# Mutating an antibody against a HigA antitoxin

The surface this antibody covers has two parts: an extended stretch near the target's N-terminus, and a group of helices bearing both hydrophobic and acidic side chains. The target is a bacterial HigA family addiction module antidote protein.

Target sequence: MAQQTKAKLDFIHPGEILALDFLEPMKITAYQLSKSIGIQQTRISEVIADKRGITADTALRLSRYFGNSAQFWMNLQVQYDLRIAQEKNADVYAQISTVSVA

Starting antibody Fv: VH: EVQLVQSGAEVKKPGESLKISCKGSGYTSTYDSVGWVRQMPGKGLEWMGDIFLERSVTTYSEKFKVQVTISADKSISTAYLQWSSLKASDTAMYYCARTSLSFSGGTLTVSFYWGQGTLVTVSS VL: DIVMTQTPLSLSVTPGQPASISCRSSQSLNDSSSYRRVHWYLQKPGQSPQLLIYKDSIRLSGVPDRFSGSGSGTDFTLKISRVEAEDVGVYYCSQKHNLKTTFGQGTKVEIK

Computed backbone of the complex, before any changes:
């Protein structure tokens, strides 16, 4: 019996997805990626190491290289940023009242 | 809904060739990997190798890399496991497993599918 | 390659009692990175394996919250807070490092 199961990855840095779900399965090194998309290797290494986020420029370059949408990469970054903010500042956001309109 | 269906059970003799398949249907992602796992009778799970469908990039377990060939036909969403010359020690259950990555409702989701298994029996 | 060693290999548990399964890797899996690489599977009798825990601690949809995964470095643990009859089967850990996957030998869980 084939069984479909799913997991939400809402607290995962985009660099981990890039490294483990794209680079590693395709046998592409960080050096090879950096040369192919024209980004310094140190910047790619920092993204992979969870020390740098993905900018729109980087997302567009990655999308050209991998053939997926730039929105995929930007969604990863947005998801991560929102989750981190919620972990750090939940009380601040909870105190904001929703606007009342007619 | 995504389903992963393997080809039927096989009874073979030593020295014969065999190609078994693992076909996906209803899938929504193009960046999938398919792994093959062997389970000998009464034994645990052994990873044999993976194929990344988009680029047909394969990685093999050292134990299996000279014994089998893993391939895929992306156009029909099918991965294959192939022996050129079966041995009695190849008698086992063979599973395929497929991993897919997508966004659903603004949340990254990883999906895992296991085939039902293909029993291969190799005897004189 | 990296060897995953599970303990115990067999476990007989009274319904409602906790169970704990350990998996130890022959070398550190996260020593130079924060990546989570360990996964846990259950194979119920006569069925295909099914993934329970992804990336050390992430439960798949539909997996009860009585299952939890934890660990780092070389030591990883799957815990079942209250074992139920449906939890019987063989549990495997796995890891993927340098493109290679290895499984632990399995832990058979039975209800006594």
């Amino acid at each position: 019996m084939a069984q479909q199961t799913k997991a939400k990855l809402d607290f995962i840095h985009p660099g981990e997805i890039l490294a483990l779900d794209f680079l590693e399965p395709m046998k592409i090194t960080a050096y090879q990626l950096s040369k192919s998309i024209g980004i310094q290797q140190t910047r790619i290494s920092e993204v992979i190491a969870d020390k740098r986020g993905i900018t729109a420029d980087t997302a567009l370059r990655l999308s050209r290289y991998f053939g997926n949408s730039a929105q995929f990469w930007m969604n990863l970054q947005v998801q991560y940023d929102l989750r981190i903010a919620q972990e750090k500042n939940a009380d601040v956001y909870a105190q904001i009242s929703t606007v009342s309109v007619a | 809904e995504v389903q992963l269906v393997q080809s039927g059970a096989e009874v073979k003799k030593p020295g014969e060739s065999l190609k078994i398949s693992c076909k996906g249907s209803g899938y929504t992602s193009t960046y999938d990997s398919v792994g093959w796992v062997r389970q000998m009778p009464g034994k645990g799970l052994e990873w044999m190798g993976d194929i990344f469908l988009e680029r047909s990039v394969t990685t093999y377990s050292e134990k299996f890399k000279v014994q089998v060939t893993i391939s895929a036909d992306k156009s029909i969403s099918t991965a294959y496991l192939q022996w050129s010359s079966l041995k009695a020690s190849d008698t086992a259950m063979y599973y395929c497993a497929r991993t897919s990555l997508s966004f659903s409702g603004g949340t990254l989701t990883v999906s895992f599918y296991w085939g039902q298994g293909t029993l291969v029996t190799v005897s004189s | 390659d990296i060897v995953m060693t599970q303990t115990p290999l067999s476990l007989s548990v009274t319904p409602g009692q906790p169970a704990s399964i350990s998996c130890r890797s022959s070398q550190s899996l996260n020593d130079s990175s924060s990546y989570r690489r360990v996964h846990w599977y259950l194979q119920k009798p006569g069925q295909s394996p099914q993934l329970l825990i992804y990336k050390d601690s992430i439960r798949l949809s539909g997996v009860p919250d009585r299952f939890s995964g934890s660990g780092s470095g070389t030591d990883f643990t799957l815990k079942i807070s209250r074992v139920e009859a449906e939890d019987v089967g063989v549990y495997y850990c796995s890891q993927k490092h340098n493109l290679k996957t290895t499984f632990g030998q399995g832990t058979k869980v039975e209800i006594k």

All structures and binding effects here, however plausible, are computed rather than measured.

Numbering is sequential along each chain. Antibody residues are marked heavy or light, and unmarked residues belong to the target. Each round mutates the running best, and only improvements carry forward.

## Round 1: heavy Phe52Asn, heavy Ser100Thr

Is binding enhanced by asparagine in place of heavy Phe52 and threonine in place of heavy Ser100?

Result: Yes, predicted binding is enhanced, and this becomes the running best.

In CDR-H2, heavy Phe52 lies against Pro25 and Met26, while the smaller asparagine keeps only Pro25. Heavy position 100 has no steady contact either way. Heavy Arg55 gains Ile28, and heavy Tyr31 loses its hydrogen bond to Phe66. These shifts don't clearly explain the gain.

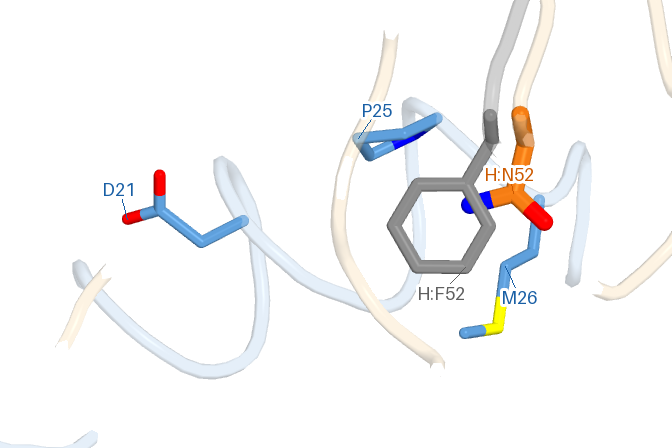
Heavy Phe52Asn beside Asp21, Pro25 and Met26, with the old side chain gray, the new one orange and target residues blue. Dashes in these pictures mark polar contacts in a single prediction; the discussion ignores those that don't recur across predictions.

## Round 2: heavy Tyr31Phe, light Leu99Gly

Do phenylalanine in place of heavy Tyr31 and glycine in place of light Leu99 reduce affinity?

Result: No, they raise predicted affinity, and both join the running best.

Heavy position 31 lets go of Phe22. Light position 99, formerly against Glu24 and Lys27, now just grazes Glu24. However, light Asn98 gains a backbone hydrogen bond to Glu24, and light Arg36 and light Arg37 recover the starting design's salt bridges to Glu16 and Glu24. Removing bulk may help these loops settle against the acids.

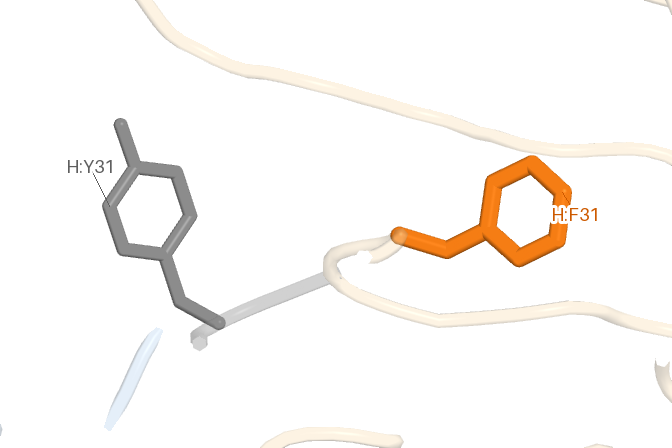
Heavy Tyr31Phe, with the old binder overlaid on the new pose and no target residue close enough to draw.

## Round 3: heavy Phe112Tyr, light Arg59Gln

Does the antibody bind better with tyrosine in place of heavy Phe112 and glutamine in place of light Arg59?

Result: No, it is predicted to bind worse.

Heavy position 112 keeps its backbone hydrogen bond with Thr5, light position 59 still skims Ala7, and heavy Leu101 gains Ile17. The contacts leave the decline unexplained.

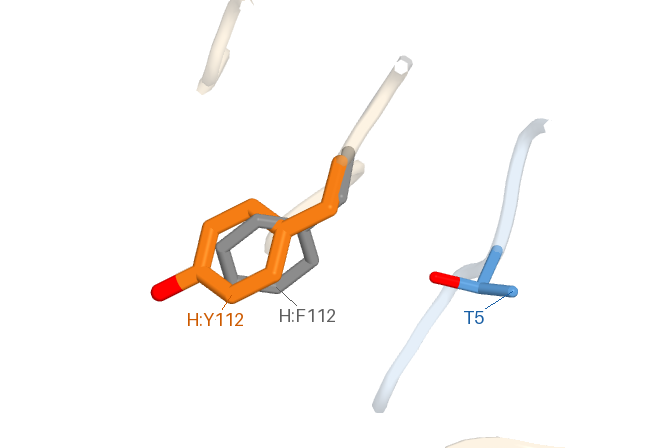
Heavy Phe112Tyr beside Thr5.

## Round 4: heavy Gly106Tyr, light Asn98Leu

Should you prioritize tyrosine in place of heavy Gly106 and leucine in place of light Asn98?

Result: No, deprioritize them; predicted binding falls.

The leucine keeps the backbone bond to Glu24 and adds packing there, but the tyrosine, like the glycine, only brushes Gln79. CDR-H2 loses contacts with Met26 and Lys27, which may outweigh the local gain.

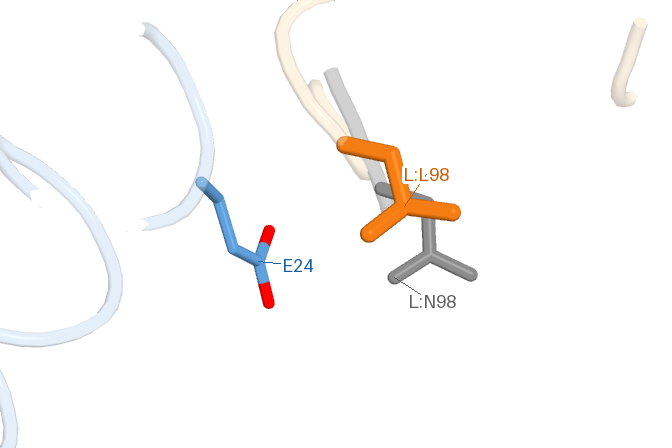
Light Asn98Leu beside Glu24.

## Round 5: heavy Phe103Tyr, light Ser61Gln

What is the impact of tyrosine in place of heavy Phe103 and glutamine in place of light Ser61?

Result: Computed binding strength decreases sharply.

In CDR-H3, heavy Phe103 nestles against Phe72, Asn75 and Leu76. Tyrosine hydrogen-bonds to Asn75 but loses the hydrophobic partners, suggesting that a hydroxyl suits this patch poorly. Light Gln61 keeps the backbone pairing with Lys6 but trades serine's additional hydrogen bond for packing, which could also matter.

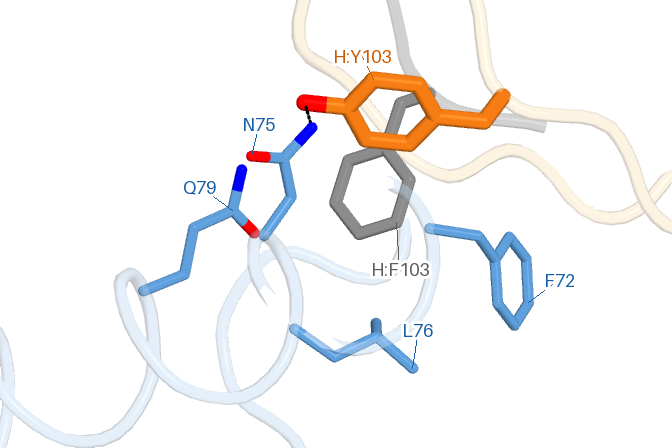
Heavy Phe103Tyr among Phe72, Asn75, Leu76 and Gln79.

## Round 6: light Arg37Asn, light Ile58Leu

Does affinity improve with asparagine in place of light Arg37 and leucine in place of light Ile58?

Result: No, modelled affinity drops steeply.

The short, neutral asparagine loses arginine's salt bridge to Glu24 and merely brushes Leu20. In CDR-L2, isoleucine rests on Leu9, which the differently branched leucine hardly reaches. Either loss could contribute.

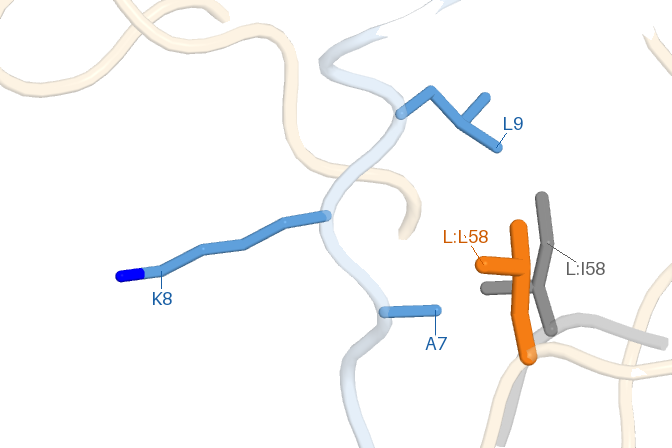
Light Ile58Leu near Ala7, Lys8 and Leu9.

## Round 7: light Arg36Leu, light Leu60Ala

Is binding enhanced by leucine in place of light Arg36 and alanine in place of light Leu60?

Result: No, predicted binding is diminished.

Leucine gives up arginine's salt bridge to Glu16 and hydrogen bond to the Phe11 backbone, although light Arg37 picks up Glu16. Alanine seems too short to cover Thr5, Lys6 and Ala7 as light Leu60 does.

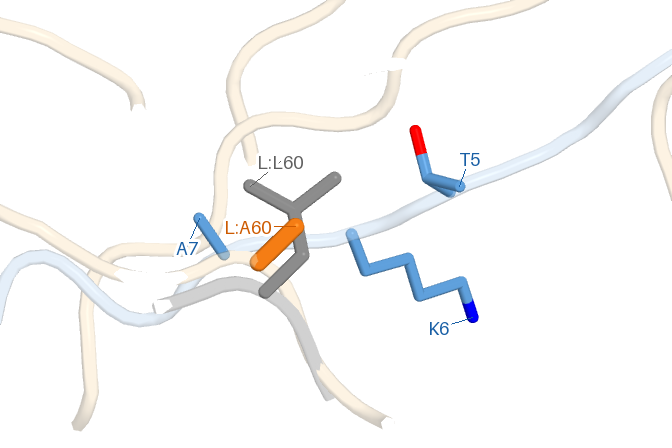
Light Leu60Ala beside Thr5, Lys6 and Ala7.

## Round 8: heavy Val57Leu, heavy Val110Ile

Do leucine in place of heavy Val57 and isoleucine in place of heavy Val110 reduce affinity?

Result: Yes, they reduce predicted affinity.

Heavy Ile110 only repeats valine's contacts with Ala7 and Leu9. Heavy Leu57 keeps Met26 but loses Lys27, and neighbouring heavy Thr58 loses its backbone bond to that lysine. The extra bulk may unsettle CDR-H2.

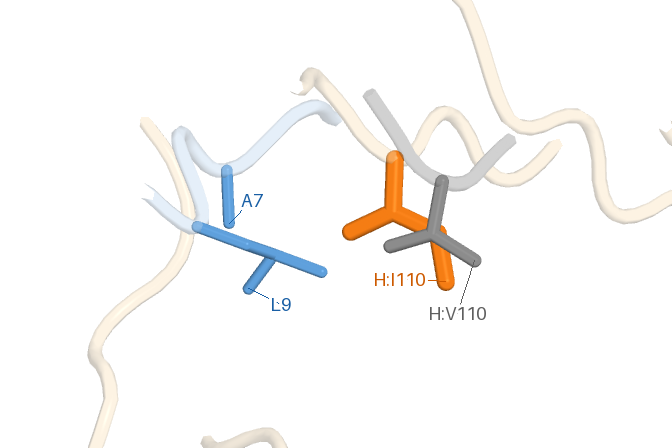
Heavy Val110Ile beside Ala7 and Leu9.

## Round 9: heavy Thr107Asn, light Tyr54Asp

Does the antibody bind better with asparagine in place of heavy Thr107 and aspartate in place of light Tyr54?

Result: No, it is predicted to bind far worse.

In the running best, heavy Thr107 meets Lys8 and Asp10, and the framework residue light Tyr54 covers Leu9. A charge beside that leucine is plausibly costly, but the variant's pose is too uncertain to read new contacts from.

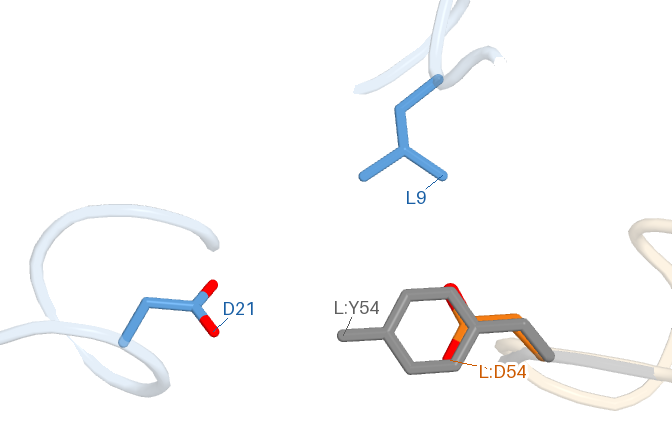
Light Tyr54Asp near Leu9 and Asp21, with the variant overlaid on the earlier pose.

## Round 10: heavy Leu101Arg, light Tyr35Lys

Should you prioritize arginine in place of heavy Leu101 and lysine in place of light Tyr35?

Result: No, deprioritize them; expected binding falls a long way.

Arginine adds a salt bridge to Asp21, leucine's existing partner, and lysine makes one to Asp50. But tyrosine's packing against Ala19 and Leu20 disappears, as do some CDR-H2 contacts. Charges must shed water to pair, so the bridges may not repay those losses.

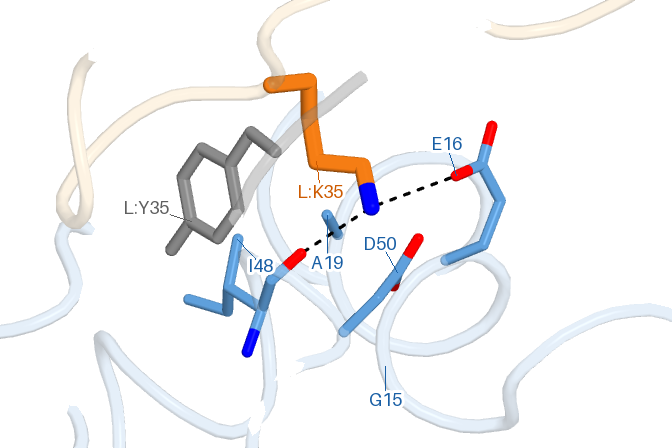
Light Tyr35Lys near Glu16, Ala19, Ile48 and Asp50, with the old binder overlaid on the new pose.

## Round 11: heavy Phe103Leu, heavy Thr109Val

What is the impact of leucine in place of heavy Phe103 and valine in place of heavy Thr109?

Result: Predicted binding strength decreases.

Valine sits against Lys6 as threonine does. Leucine keeps Phe72 and Asn75 but misses Leu76, hinting that this patch needs the ring's reach as well as its hydrophobicity.

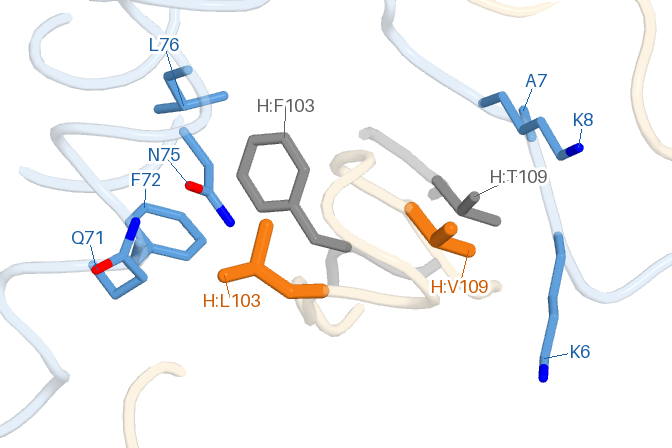
Heavy Phe103Leu and heavy Thr109Val with Lys6, Phe72, Asn75 and Leu76.

## Round 12: heavy Thr100Ser, light Asp56Ala

Does affinity improve with serine in place of heavy Thr100 and alanine in place of light Asp56?

Result: No, computed affinity drops.

Neither position steadily touches the target before or after, so contacts offer no explanation. The serine reverses a round 1 mutation, but its effect can't be separated from the alanine's.

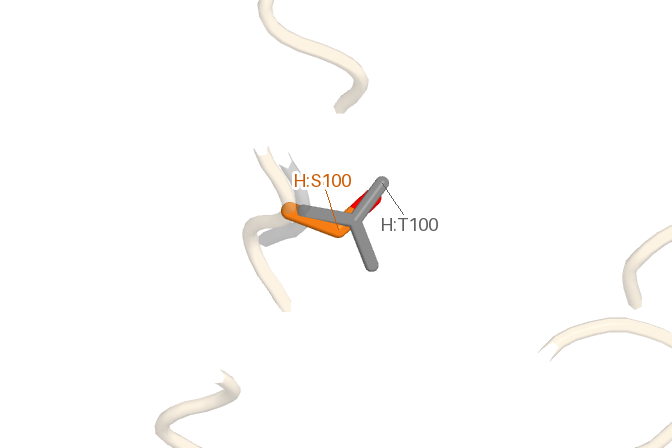
Heavy Thr100Ser, with no target residue close enough to draw.

## Round 13: heavy Gly106Asn, light Tyr35Ile

Is binding enhanced by asparagine in place of heavy Gly106 and isoleucine in place of light Tyr35?

Result: No, modelled binding is diminished.

Heavy position 106 still only skims Gln79. In CDR-L1, isoleucine keeps Glu16 and Leu20 but loses Ala19 and, lacking a hydroxyl, the hydrogen bond to the Ile48 backbone. That is a plausible cost.

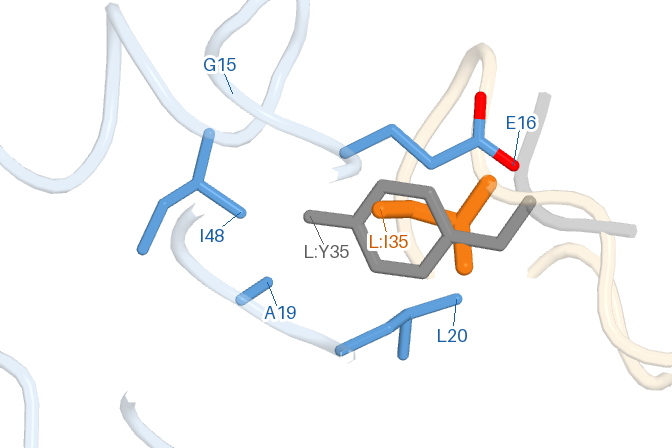
Light Tyr35Ile near Glu16, Ala19, Leu20 and Ile48.

## Round 14: heavy Phe103Tyr, light Leu60Ile

Do tyrosine in place of heavy Phe103 and isoleucine in place of light Leu60 reduce affinity?

Result: Yes, they greatly reduce predicted affinity.

Light Ile60 preserves the contacts with Thr5, Lys6 and Ala7, whereas heavy Tyr103 again loses Phe72 and Leu76. As in rounds 5 and 11, heavy Leu108 also loses its backbone bond to Gln79. The repetition points toward heavy position 103 without isolating it.

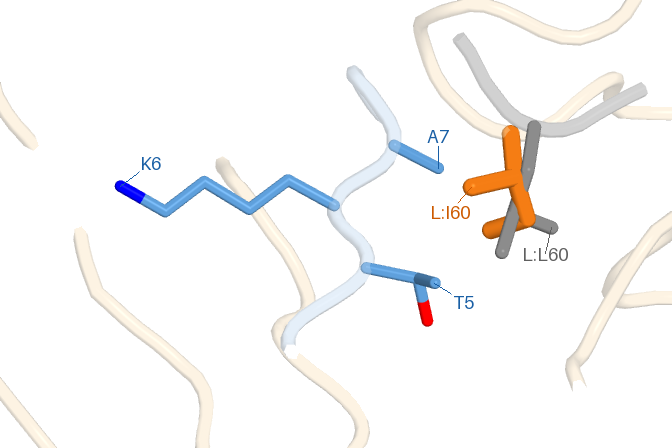
Light Leu60Ile beside Thr5, Lys6 and Ala7.

## Round 15: heavy Ser33Thr, light Ser33Asn

Does the antibody bind better with threonine in place of heavy Ser33 and asparagine in place of light Ser33?

Result: Yes, it is predicted to bind better and becomes the running best.

Neither serine has a steady target contact. Heavy Thr33 now just reaches Pro25, and light Asn33 brushes Ile48 and Ala49. These slightly larger side chains may fill gaps, though such faint contacts are thin evidence.

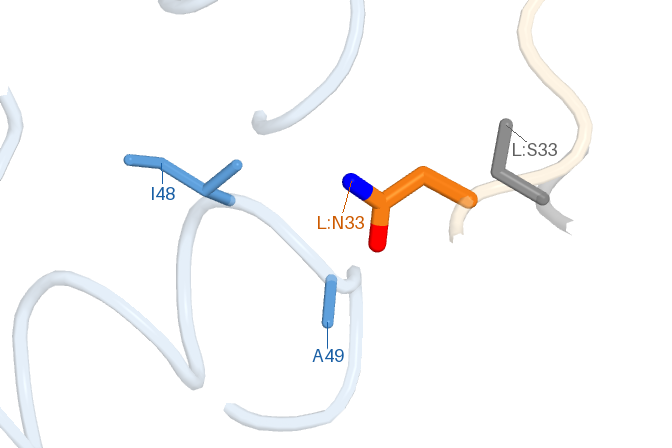
Light Ser33Asn beside Ile48 and Ala49.

## Round 16: light Asp31Ser, light Tyr35Ile

Should you prioritize serine in place of light Asp31 and isoleucine in place of light Tyr35?

Result: No, deprioritize them; predicted binding falls sharply.

Light position 31 has no steady contact in either form. Isoleucine holds only Leu20, surrendering tyrosine's contacts with Glu16, Ala19 and Ile48, which probably contributes to the fall.

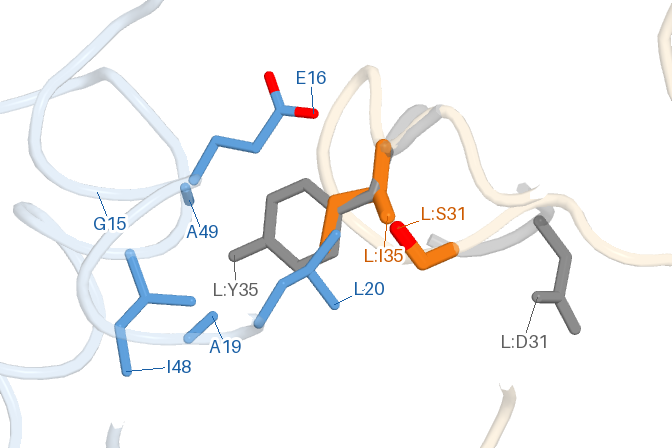
Light Tyr35Ile and light Asp31Ser with Glu16, Ala19, Leu20 and Ile48.

## Round 17: heavy Thr58Ala, heavy Leu101Trp

What is the impact of alanine in place of heavy Thr58 and tryptophan in place of heavy Leu101?

Result: Computed binding strength decreases greatly.

Tryptophan keeps leucine's Asp21 contact and adds Leu9, Ile17 and Phe72. Yet heavy Leu108 loses Ile17, so the large ring may be displacing a neighbour. In CDR-H2, heavy Ala58 loses the backbone bond to Lys27, and heavy Val57 leaves Met26.

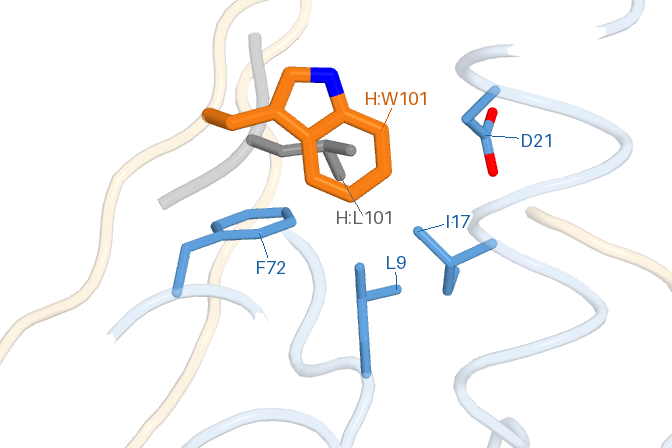
Heavy Leu101Trp among Leu9, Ile17, Asp21 and Phe72.

## Round 18: heavy Glu54Met, light Tyr35Ile

Does affinity improve with methionine in place of heavy Glu54 and isoleucine in place of light Tyr35?

Result: No, predicted affinity drops.

Where glutamate hardly meets Phe66, the hydrophobic methionine settles against it and Met26. Isoleucine again forfeits Ala19 and the Ile48 hydrogen bond, which may mask any benefit.

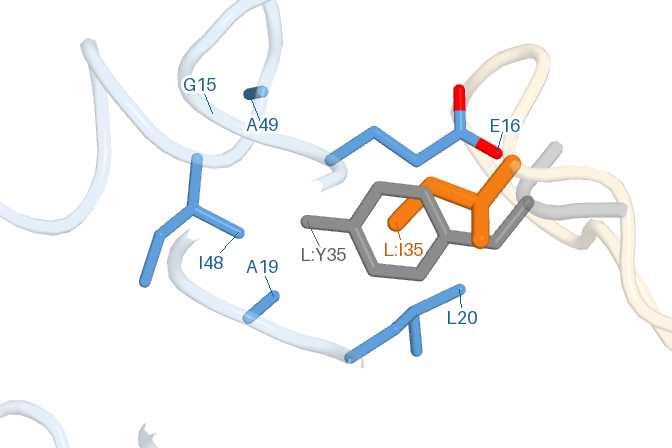
Light Tyr35Ile near Glu16, Ala19, Leu20, Ile48 and Ala49.

## The final design

The overall best comes from round 15 and is predicted to bind far better than the start. It carries heavy Phe31, heavy Thr33, heavy Asn52, heavy Thr100, light Asn33 and light Gly99. These arrive in pairs, so none earns individual credit.

Final sequence: VH: EVQLVQSGAEVKKPGESLKISCKGSGYTSTFDTVGWVRQMPGKGLEWMGDINLERSVTTYSEKFKVQVTISADKSISTAYLQWSSLKASDTAMYYCARTTLSFSGGTLTVSFYWGQGTLVTVSS VL: DIVMTQTPLSLSVTPGQPASISCRSSQSLNDSNSYRRVHWYLQKPGQSPQLLIYKDSIRLSGVPDRFSGSGSGTDFTLKISRVEAEDVGVYYCSQKHNGKTTFGQGTKVEIK

Some contacts shift between models: in the final one, heavy Phe31 meets Asp21 and Phe22, and heavy Asn52 meets Met26.

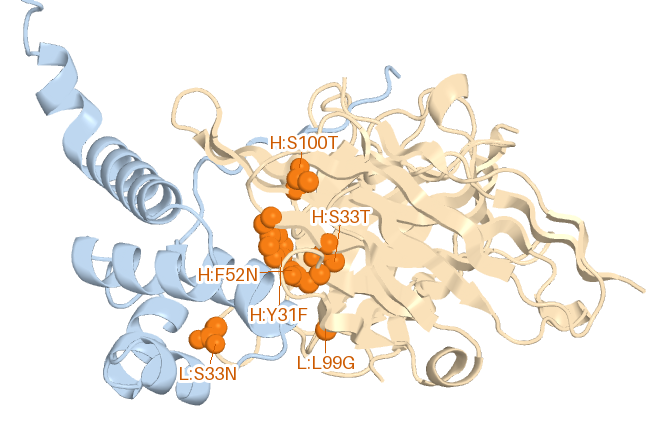
The final complex, with the target pale blue, the binder pale orange and side chains that differ from the start as orange spheres.

## What this target wants

The predictions favor a CDR-H3 that pairs backbone to backbone with the target's N-terminal stretch through heavy Leu108, heavy Val110 and heavy Phe112, with light Tyr54 and light Leu60 providing hydrophobic cover alongside.

On the helices, they favor a nonpolar aromatic ring at heavy 103 for Phe72 and Leu76, and a tyrosine at light 35 that both packs and hydrogen-bonds. Long, positive side chains at light 36, light 37 and light 55 answer Glu16 and Glu24, while compact heavy Val57 and the heavy Thr58 backbone hold the Met26–Lys27 edge.

They disfavor variants that add a hydroxyl or lose the ring at heavy 103, replace light Tyr35 or light Tyr54, remove the CDR-L1 arginines, or enlarge heavy 101 or heavy 106, though each lesson rests on paired mutations. The predicted gains come from changes around these anchors that leave the anchors themselves in place.